Changing a minibinder against a VOC domain protein

A valine in a surface loop marks the centre of this binding site, offering both a branched hydrophobic side chain to pack against and a backbone to hydrogen bond with. It belongs to the target, a VOC domain-containing protein from an Acidimicrobiia bacterium. Every structure and binding outcome described here is computed rather than measured.

Target sequence: MAAPVVHVEVRGLDEGALAAFYRDIFGWERNESLSIGSYSVAEIGAGDLTAATGPVPDWSARSVTFYIQVDDIEETLQRIEAAGGARVMPRTVGPDFGSKHILVFTKFVDPAGNVVGLVETPRS

Starting binder, a helical design of 93 residues: MSRKERILSELFRDLEKIGVGNKEATFDAIWDLLMEDAVGGEVPIEDTREIVKSSIRRKLPPEKAEKAVKSLDRFFDQAEEVIEERREELRRR

The two are predicted to dock like this:
């Protein structure tokens, strides 16, 4: 079965204006339990997908990426590396103070130079 | 030539001399990732440095790997210098 995309991320210099743009046009309403500071997260689609707007440092301009859910990040990174992609960070436990929102993620570079994220399937 | 282009050209020149395959897209993306996540981000530059060096050591014979690692350390030192310069500018605001 194909691994699903579960999170998309749009980042820019004026993250407040960016959040308002996606909220006003596409209905990306900030979910306070999933959001941290100026990183605004909305539940979208049929509830299986989240979309975020957020900041970049002022020497950057913009970023769009997406996160694919996999069962085992380390195993997936090995396959990515063998297929011409590159590891760029370790498997990382993200900040999450909610009980069910412990985020385990990483990023990789595909053979064309796109930075793409991985999120590990939650465990109970 | 931008500072990014100059730093990347130096890296690629060094890697070519030791026979490492063309990694232009990969390191262009790594530079952008480092700059994007530099302040308050989730990707500490030291973690990226070590994982990239580990990957090159797995792929190359030891003699070539050590030459590549020296060039990679220079690349990351230069990126860190750019990041520190930008952090100083933010602190003056």
């Amino acid at each position: 079965m194909a691994a699903p995309v579960v999170h998309v991320e749009v980042r820019g210099l004026d993250e407040g204006a960016l959040a308002a743009f996606y909220r006003d046009i596409f209905g990306w309403e900030r979910n306070e339990s999933l959001s941290i500071g100026s990183y605004s997260v909305a539940e979208i689609g049929a509830g299986d997908l989240t979309a975020a707007t957020g900041p970049v440092p002022d020497w950057s301009a913009r970023s769009v990426t997406f996160y694919i859910q996999v069962d085992d990040i380390e195993e997936t990174l090995q396959r990515i590396e063998a297929a011409g992609g590159a590891r760029v960070m370790p498997r990382t436990v993200g900040p999450d103070f909610g009980s069910k929102h412990i985020l385990v993620f990483t990023k990789f570079v595909d053979p064309a130079g796109n930075v793409v994220g991985l999120v590990e399937t939650p465990r109970s | 030539m931008s500072r990014k282009e100059r730093i990347l050209s130096e890296l690629f020149r060094d890697l070519e001399k030791i026979g490492v395959g063309n990694k232009e897209a990969t390191f262009d993306a790594i530079w952008d990732l480092l700059m994007e996540d530099a302040v308050g981000g989730e990707v500490p530059i030291e973690d990226t440095r070590e994982i990239v060096k580990s990957s090159i050591r797995r792929k190359l014979p030891p003699e070539k790997a050590e030459k590549a690692v020296k060039s990679l350390d220079r690349f990351f030192d230069q990126a860190e210098e750019v990041i520190e310069e930008r952090r100083e500018e933010l602190r003056r605001r």

The binder's second and third helices meet over that valine, target V88. Around them, binder E36 pairs with target R11, and binder R58 with target E81. Each variant makes one change to the best design so far and is compared with it.

The first variant, L33F, makes the modelled interaction stronger. Leucine at this position in helix 2 rests only on target V88, whereas phenylalanine also reaches M89, K107 and V115. The broad ring probably covers a hydrophobic patch that leucine leaves partly open; even lysine can contribute to such a patch through its hydrocarbon stem. F33 is carried forward.

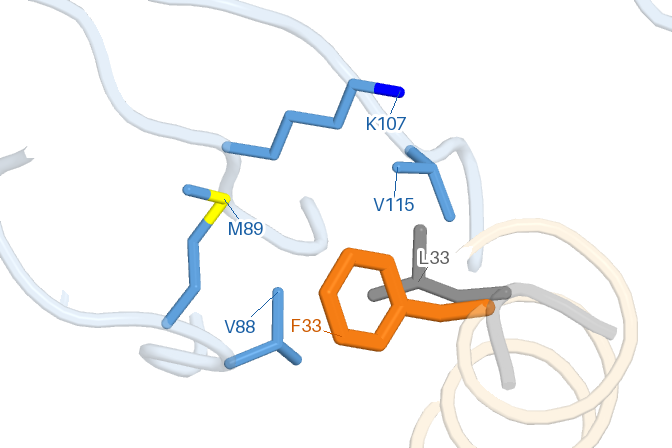
L33F beside target V88, M89, K107 and V115, with the old side chain gray, the new one orange and target residues blue. The close-ups each come from a single predicted structure, whose polar contacts are dashed; a bond that most other predictions lack is treated as absent in the text.

With R58M, in helix 3, the modelled interaction gets much weaker. Arginine forms a salt bridge with target E81, despite lying near the positive R87, while methionine finds no lasting contact. Binder D37 also loses its salt bridges to target R11 and K107, so the cost may extend beyond the changed position.

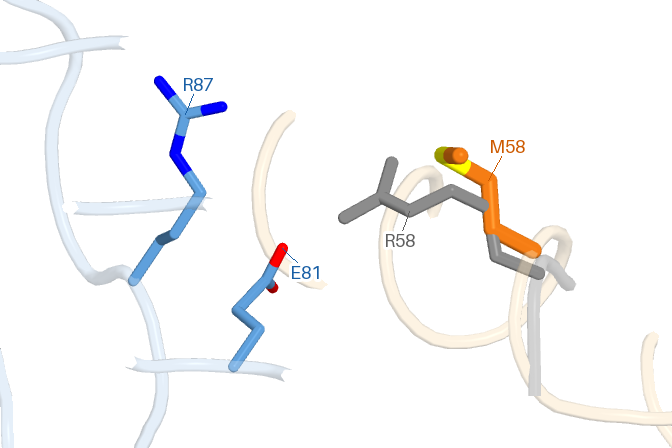
R58M with target E81 and R87.

D47F, also in helix 3, greatly weakens the modelled interaction. Both side chains lie against target P90, so the ring gains no new partner. Meanwhile binder I30 loses its packing with target V88, and binder E36 its hydrogen bond to target S60. These small shifts do not fully explain so large a loss.

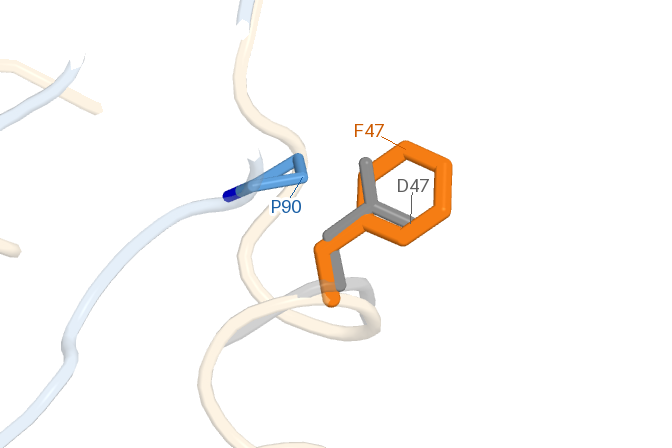
D47F next to target P90.

The modelled interaction gets weaker with T26R, in helix 2. Threonine only grazes target A86 and V109, and arginine merely brushes V109; binder E36 again loses its bond to target S60. A long, charged side chain with no partner may simply be a poor match for this nonpolar edge.

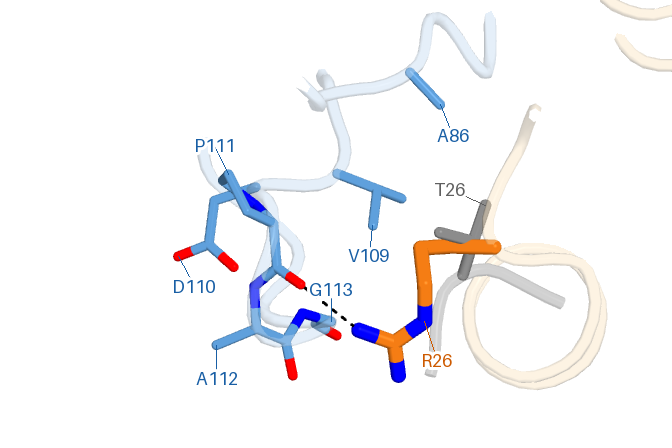
T26R near target A86 and the stretch from V109 to G113.

M35K leaves the modelled interaction much weaker. Binder M35, in helix 2, has a backbone hydrogen bond with target W59, but with lysine there the binder can no longer be placed reliably. A backbone bond alone does not explain such sensitivity to the side chain.

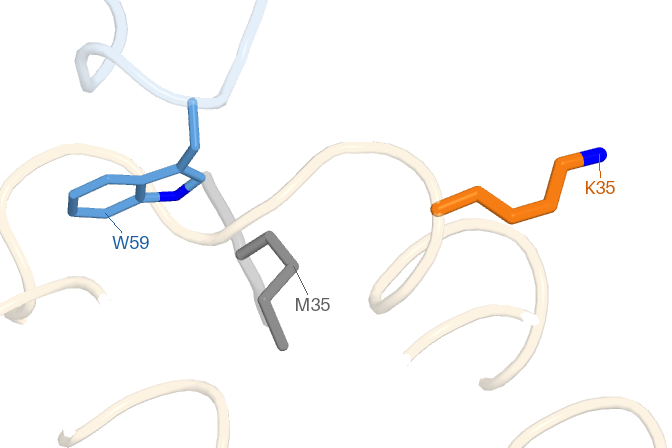
M35K laid onto the earlier design's pose, beside target W59.

F33P makes the modelled interaction far weaker, and the binder's position becomes uncertain. The change removes the ring that covers target V88, M89, K107 and V115. Proline also lacks the backbone amide hydrogen that a helix uses, so it probably distorts helix 2 as well.

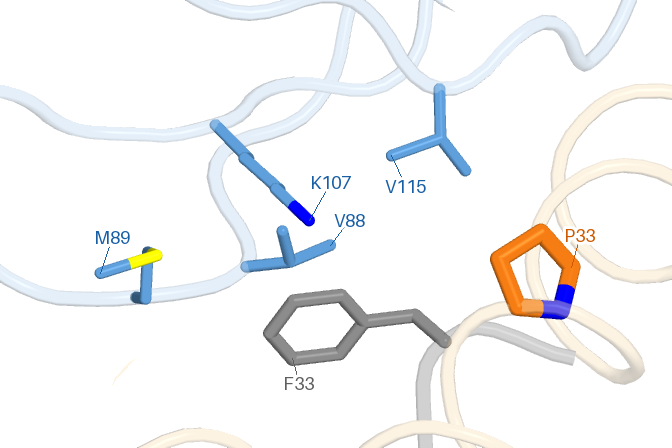
F33P laid onto the earlier design's pose, with target V88, M89, K107 and V115.

With E36A, the modelled interaction weakens sharply. This helix 2 glutamate makes a salt bridge to target R11 and a hydrogen bond to S60, neither of which alanine's methyl group can supply. No dependable binding arrangement emerges, which suggests that the glutamate helps hold the helix in place.

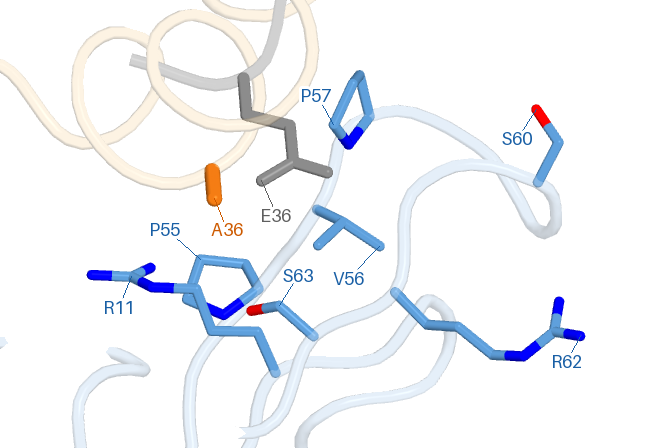
E36A with target R11, P57, S60 and S63.

R58N weakens the modelled interaction. Asparagine is polar, but short and neutral, and it makes no steady contact in place of the salt bridge to target E81. Both replacements tried here lose that pair, so its benefit appears to outweigh any repulsion from target R87.

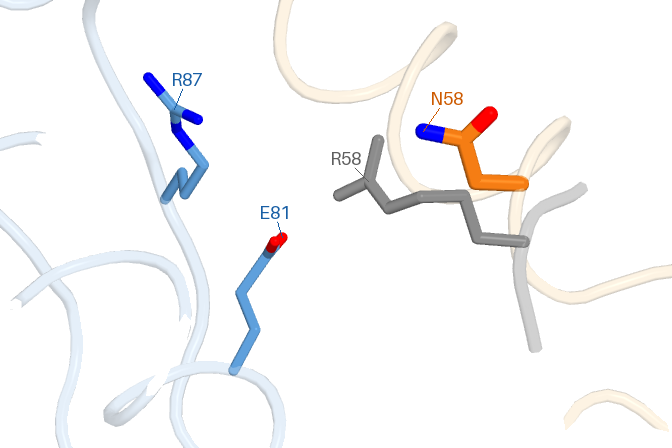
R58N with target E81 and R87.

E36Q gives a weaker modelled interaction. Glutamine has nearly the shape of glutamate but no charge, so the salt bridge to target R11 disappears and the side chain only skims P57, S60, R62 and S63. Binder D37 loses its own bridge to R11 too. Shape alone seems insufficient at position 36.

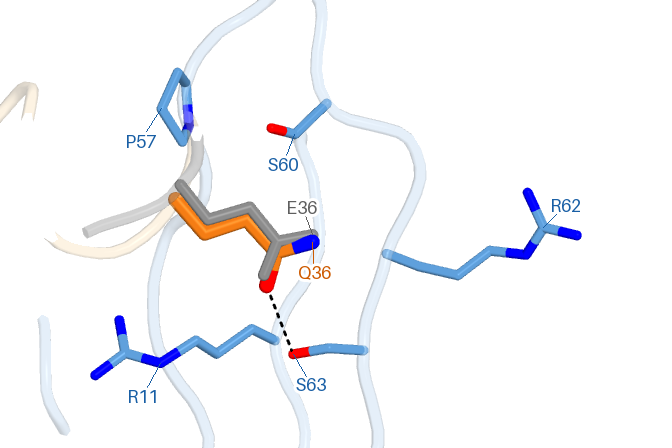
E36Q among target R11, P57, S60, R62 and S63.

A29G, in helix 2, makes the modelled interaction much stronger. Alanine presses against target V109 and G113, while glycine only lightly touches these and V115. Binder D37 now packs against target K107, and binder I30 loses its contact with target V88. Glycine usually costs a helix some stability, but removing a methyl group may let this one settle better against the target; the contacts alone do not establish the reason. G29 joins F33 in the best design so far.

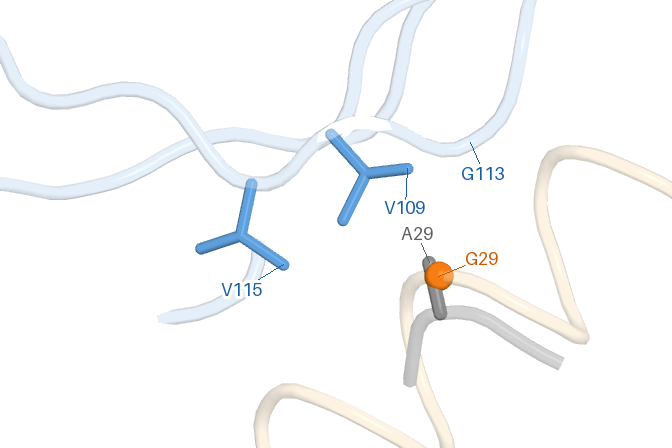
A29G opposite target V109, G113 and V115.

The modelled interaction becomes far weaker with M35R. The arrangement in which binder M35 has its backbone bond with target W59 gives way to no trustworthy placement at all. Since lysine behaves the same way, either a positive charge is unwelcome here or methionine does something that the contacts do not reveal.

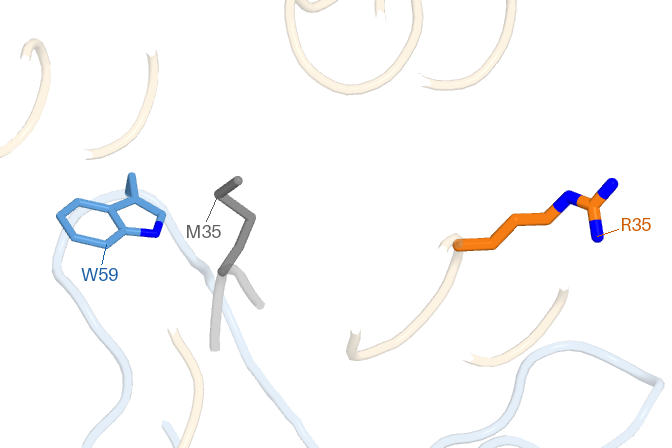
M35R laid onto the earlier design's pose, beside target W59.

D37Y, in helix 2, strengthens the modelled interaction. Aspartate forms salt bridges with target R11 and K107 but sits close to the negative E9. Tyrosine hydrogen bonds to all of them and packs against R11 and K107. Binder E36 also gains packing and a salt bridge with target R11, though it now lies near E9. A neutral hydroxyl that can both donate and accept hydrogen bonds plausibly suits this mixture of charges better than an acid does. Y37 is kept.

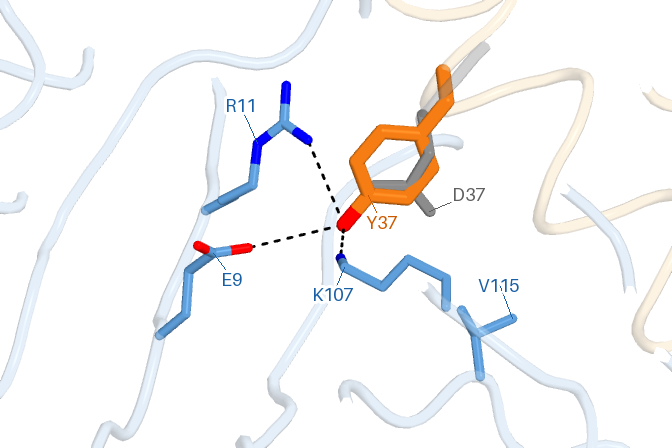
D37Y with target E9, R11, K107 and V115.

Y37E makes the modelled interaction weaker. Glutamate forms a salt bridge with target K107 but gives up tyrosine's packing and its hydrogen bonds to E9, R11 and K107. Binder E42 also loses a salt bridge to target R11. Both acids thus fall short of tyrosine, supporting the idea that this spot prefers a polar ring.

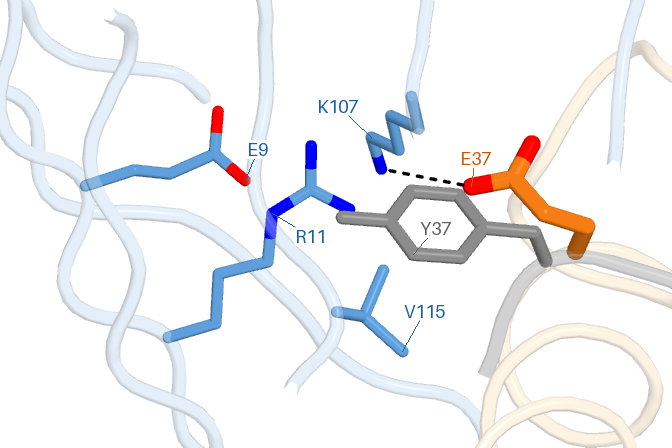
Y37E with target E9, R11, K107 and V115.

E66K, in helix 4, leaves the modelled interaction about the same. Neither side chain makes steady contact with the target, which probably explains why even a charge reversal matters so little. The change is not kept.

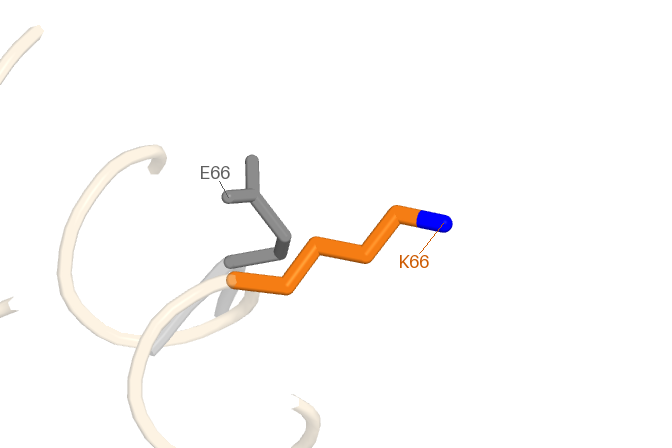
E66K, with no target residue close enough to be drawn.

With R74K, the modelled interaction is essentially unchanged. This swap in helix 4 preserves the positive charge, and neither residue engages the target. The best design so far retains R74.

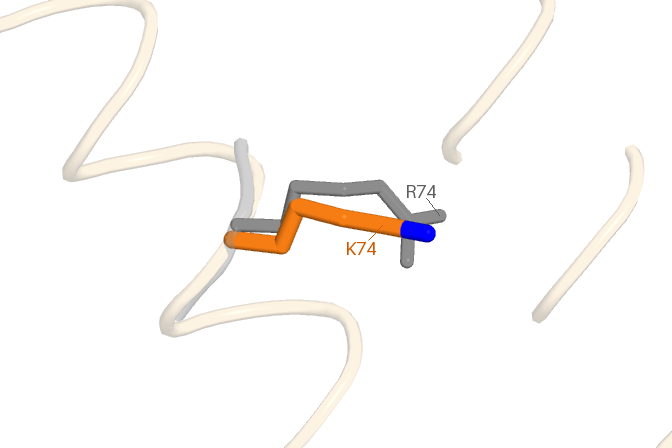
R74K, with no target residue near enough to show.

E36D weakens the modelled interaction. In the best design so far, glutamate packs against target R11 and A61, forms a salt bridge with R11 and hydrogen bonds to S63. Aspartate manages only a hydrogen bond to target S60, and binder Y37 loses its bond to target K107. The charge is the same but the side chain is one carbon shorter, so reach seems to matter too.

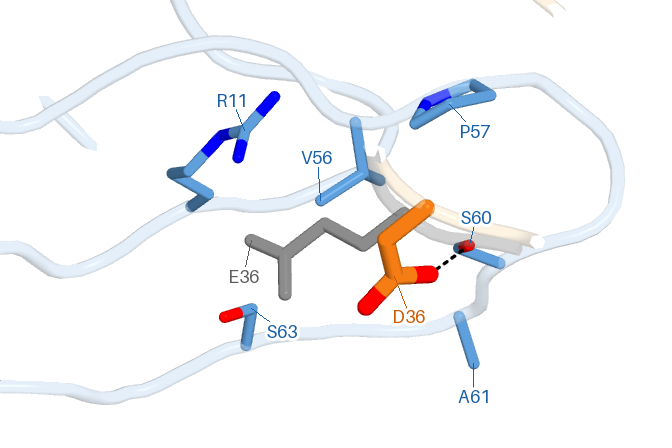
E36D with target R11, S60, A61 and S63.

T48D, in helix 3, yields a much weaker modelled interaction, with no reliable placement of the binder. Threonine both packs against target V88 and hydrogen bonds to its backbone. Aspartate has neither the methyl group nor the hydroxyl, and it would probably bury a charge against a hydrophobic loop.

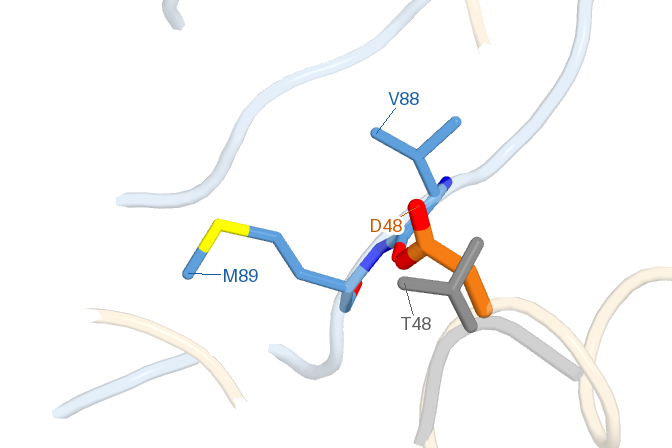
T48D laid onto the earlier design's pose, with target V88 and M89.

With E36M, the modelled interaction gets weaker. Methionine rests against target S63 but cannot reproduce glutamate's hydrogen bond there or its salt bridge to R11. Binder Y37 also loses its hydrogen bond to target R11. Together with alanine, glutamine and aspartate, this suggests that position 36 needs both length and negative charge.

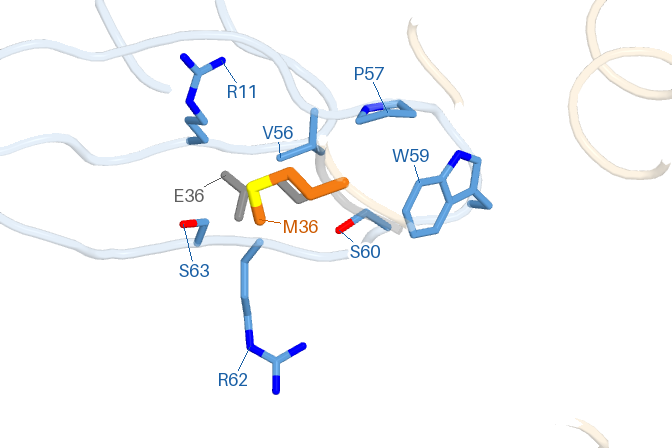
E36M with target R11, W59, S60 and S63.

The best design overall carries L33F, A29G and D37Y, all in helix 2. Its modelled interaction is much stronger than that of the starting design, and its interface is predicted with confidence.

Final binder: MSRKERILSELFRDLEKIGVGNKEATFDGIWDFLMEYAVGGEVPIEDTREIVKSSIRRKLPPEKAEKAVKSLDRFFDQAEEVIEERREELRRR

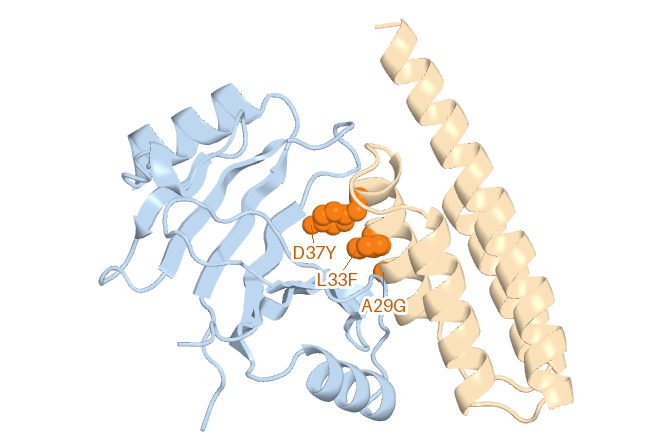
The whole final complex, with the target pale blue, the binder pale orange and the side chains that differ from the start as orange spheres.

For this target, the predictions favor a binder that closely covers the hydrophobic surface around target V88, M89 and V115. That means phenylalanine at binder position 33, glycine at 29 opposite target V109 and G113, and threonine at 48 to meet both the side chain and the backbone of target V88. Binder I51 also lies along this loop, although no variant tests it.

Around that core, the predictions favor well-matched polar side chains: glutamate at binder position 36 to reach target R11, tyrosine at 37 among target E9, R11 and K107, and arginine at 58 to pair with target E81. On the binder, they disfavor proline at 33, a positive residue in place of M35, a shorter or neutral residue at 36, acids at 37, aspartate at 48 and neutral replacements at 58. Extra bulk that finds no new partner, as at 26 and 47, is also predicted to weaken binding, while the changes at 66 and 74, away from the interface, make little difference.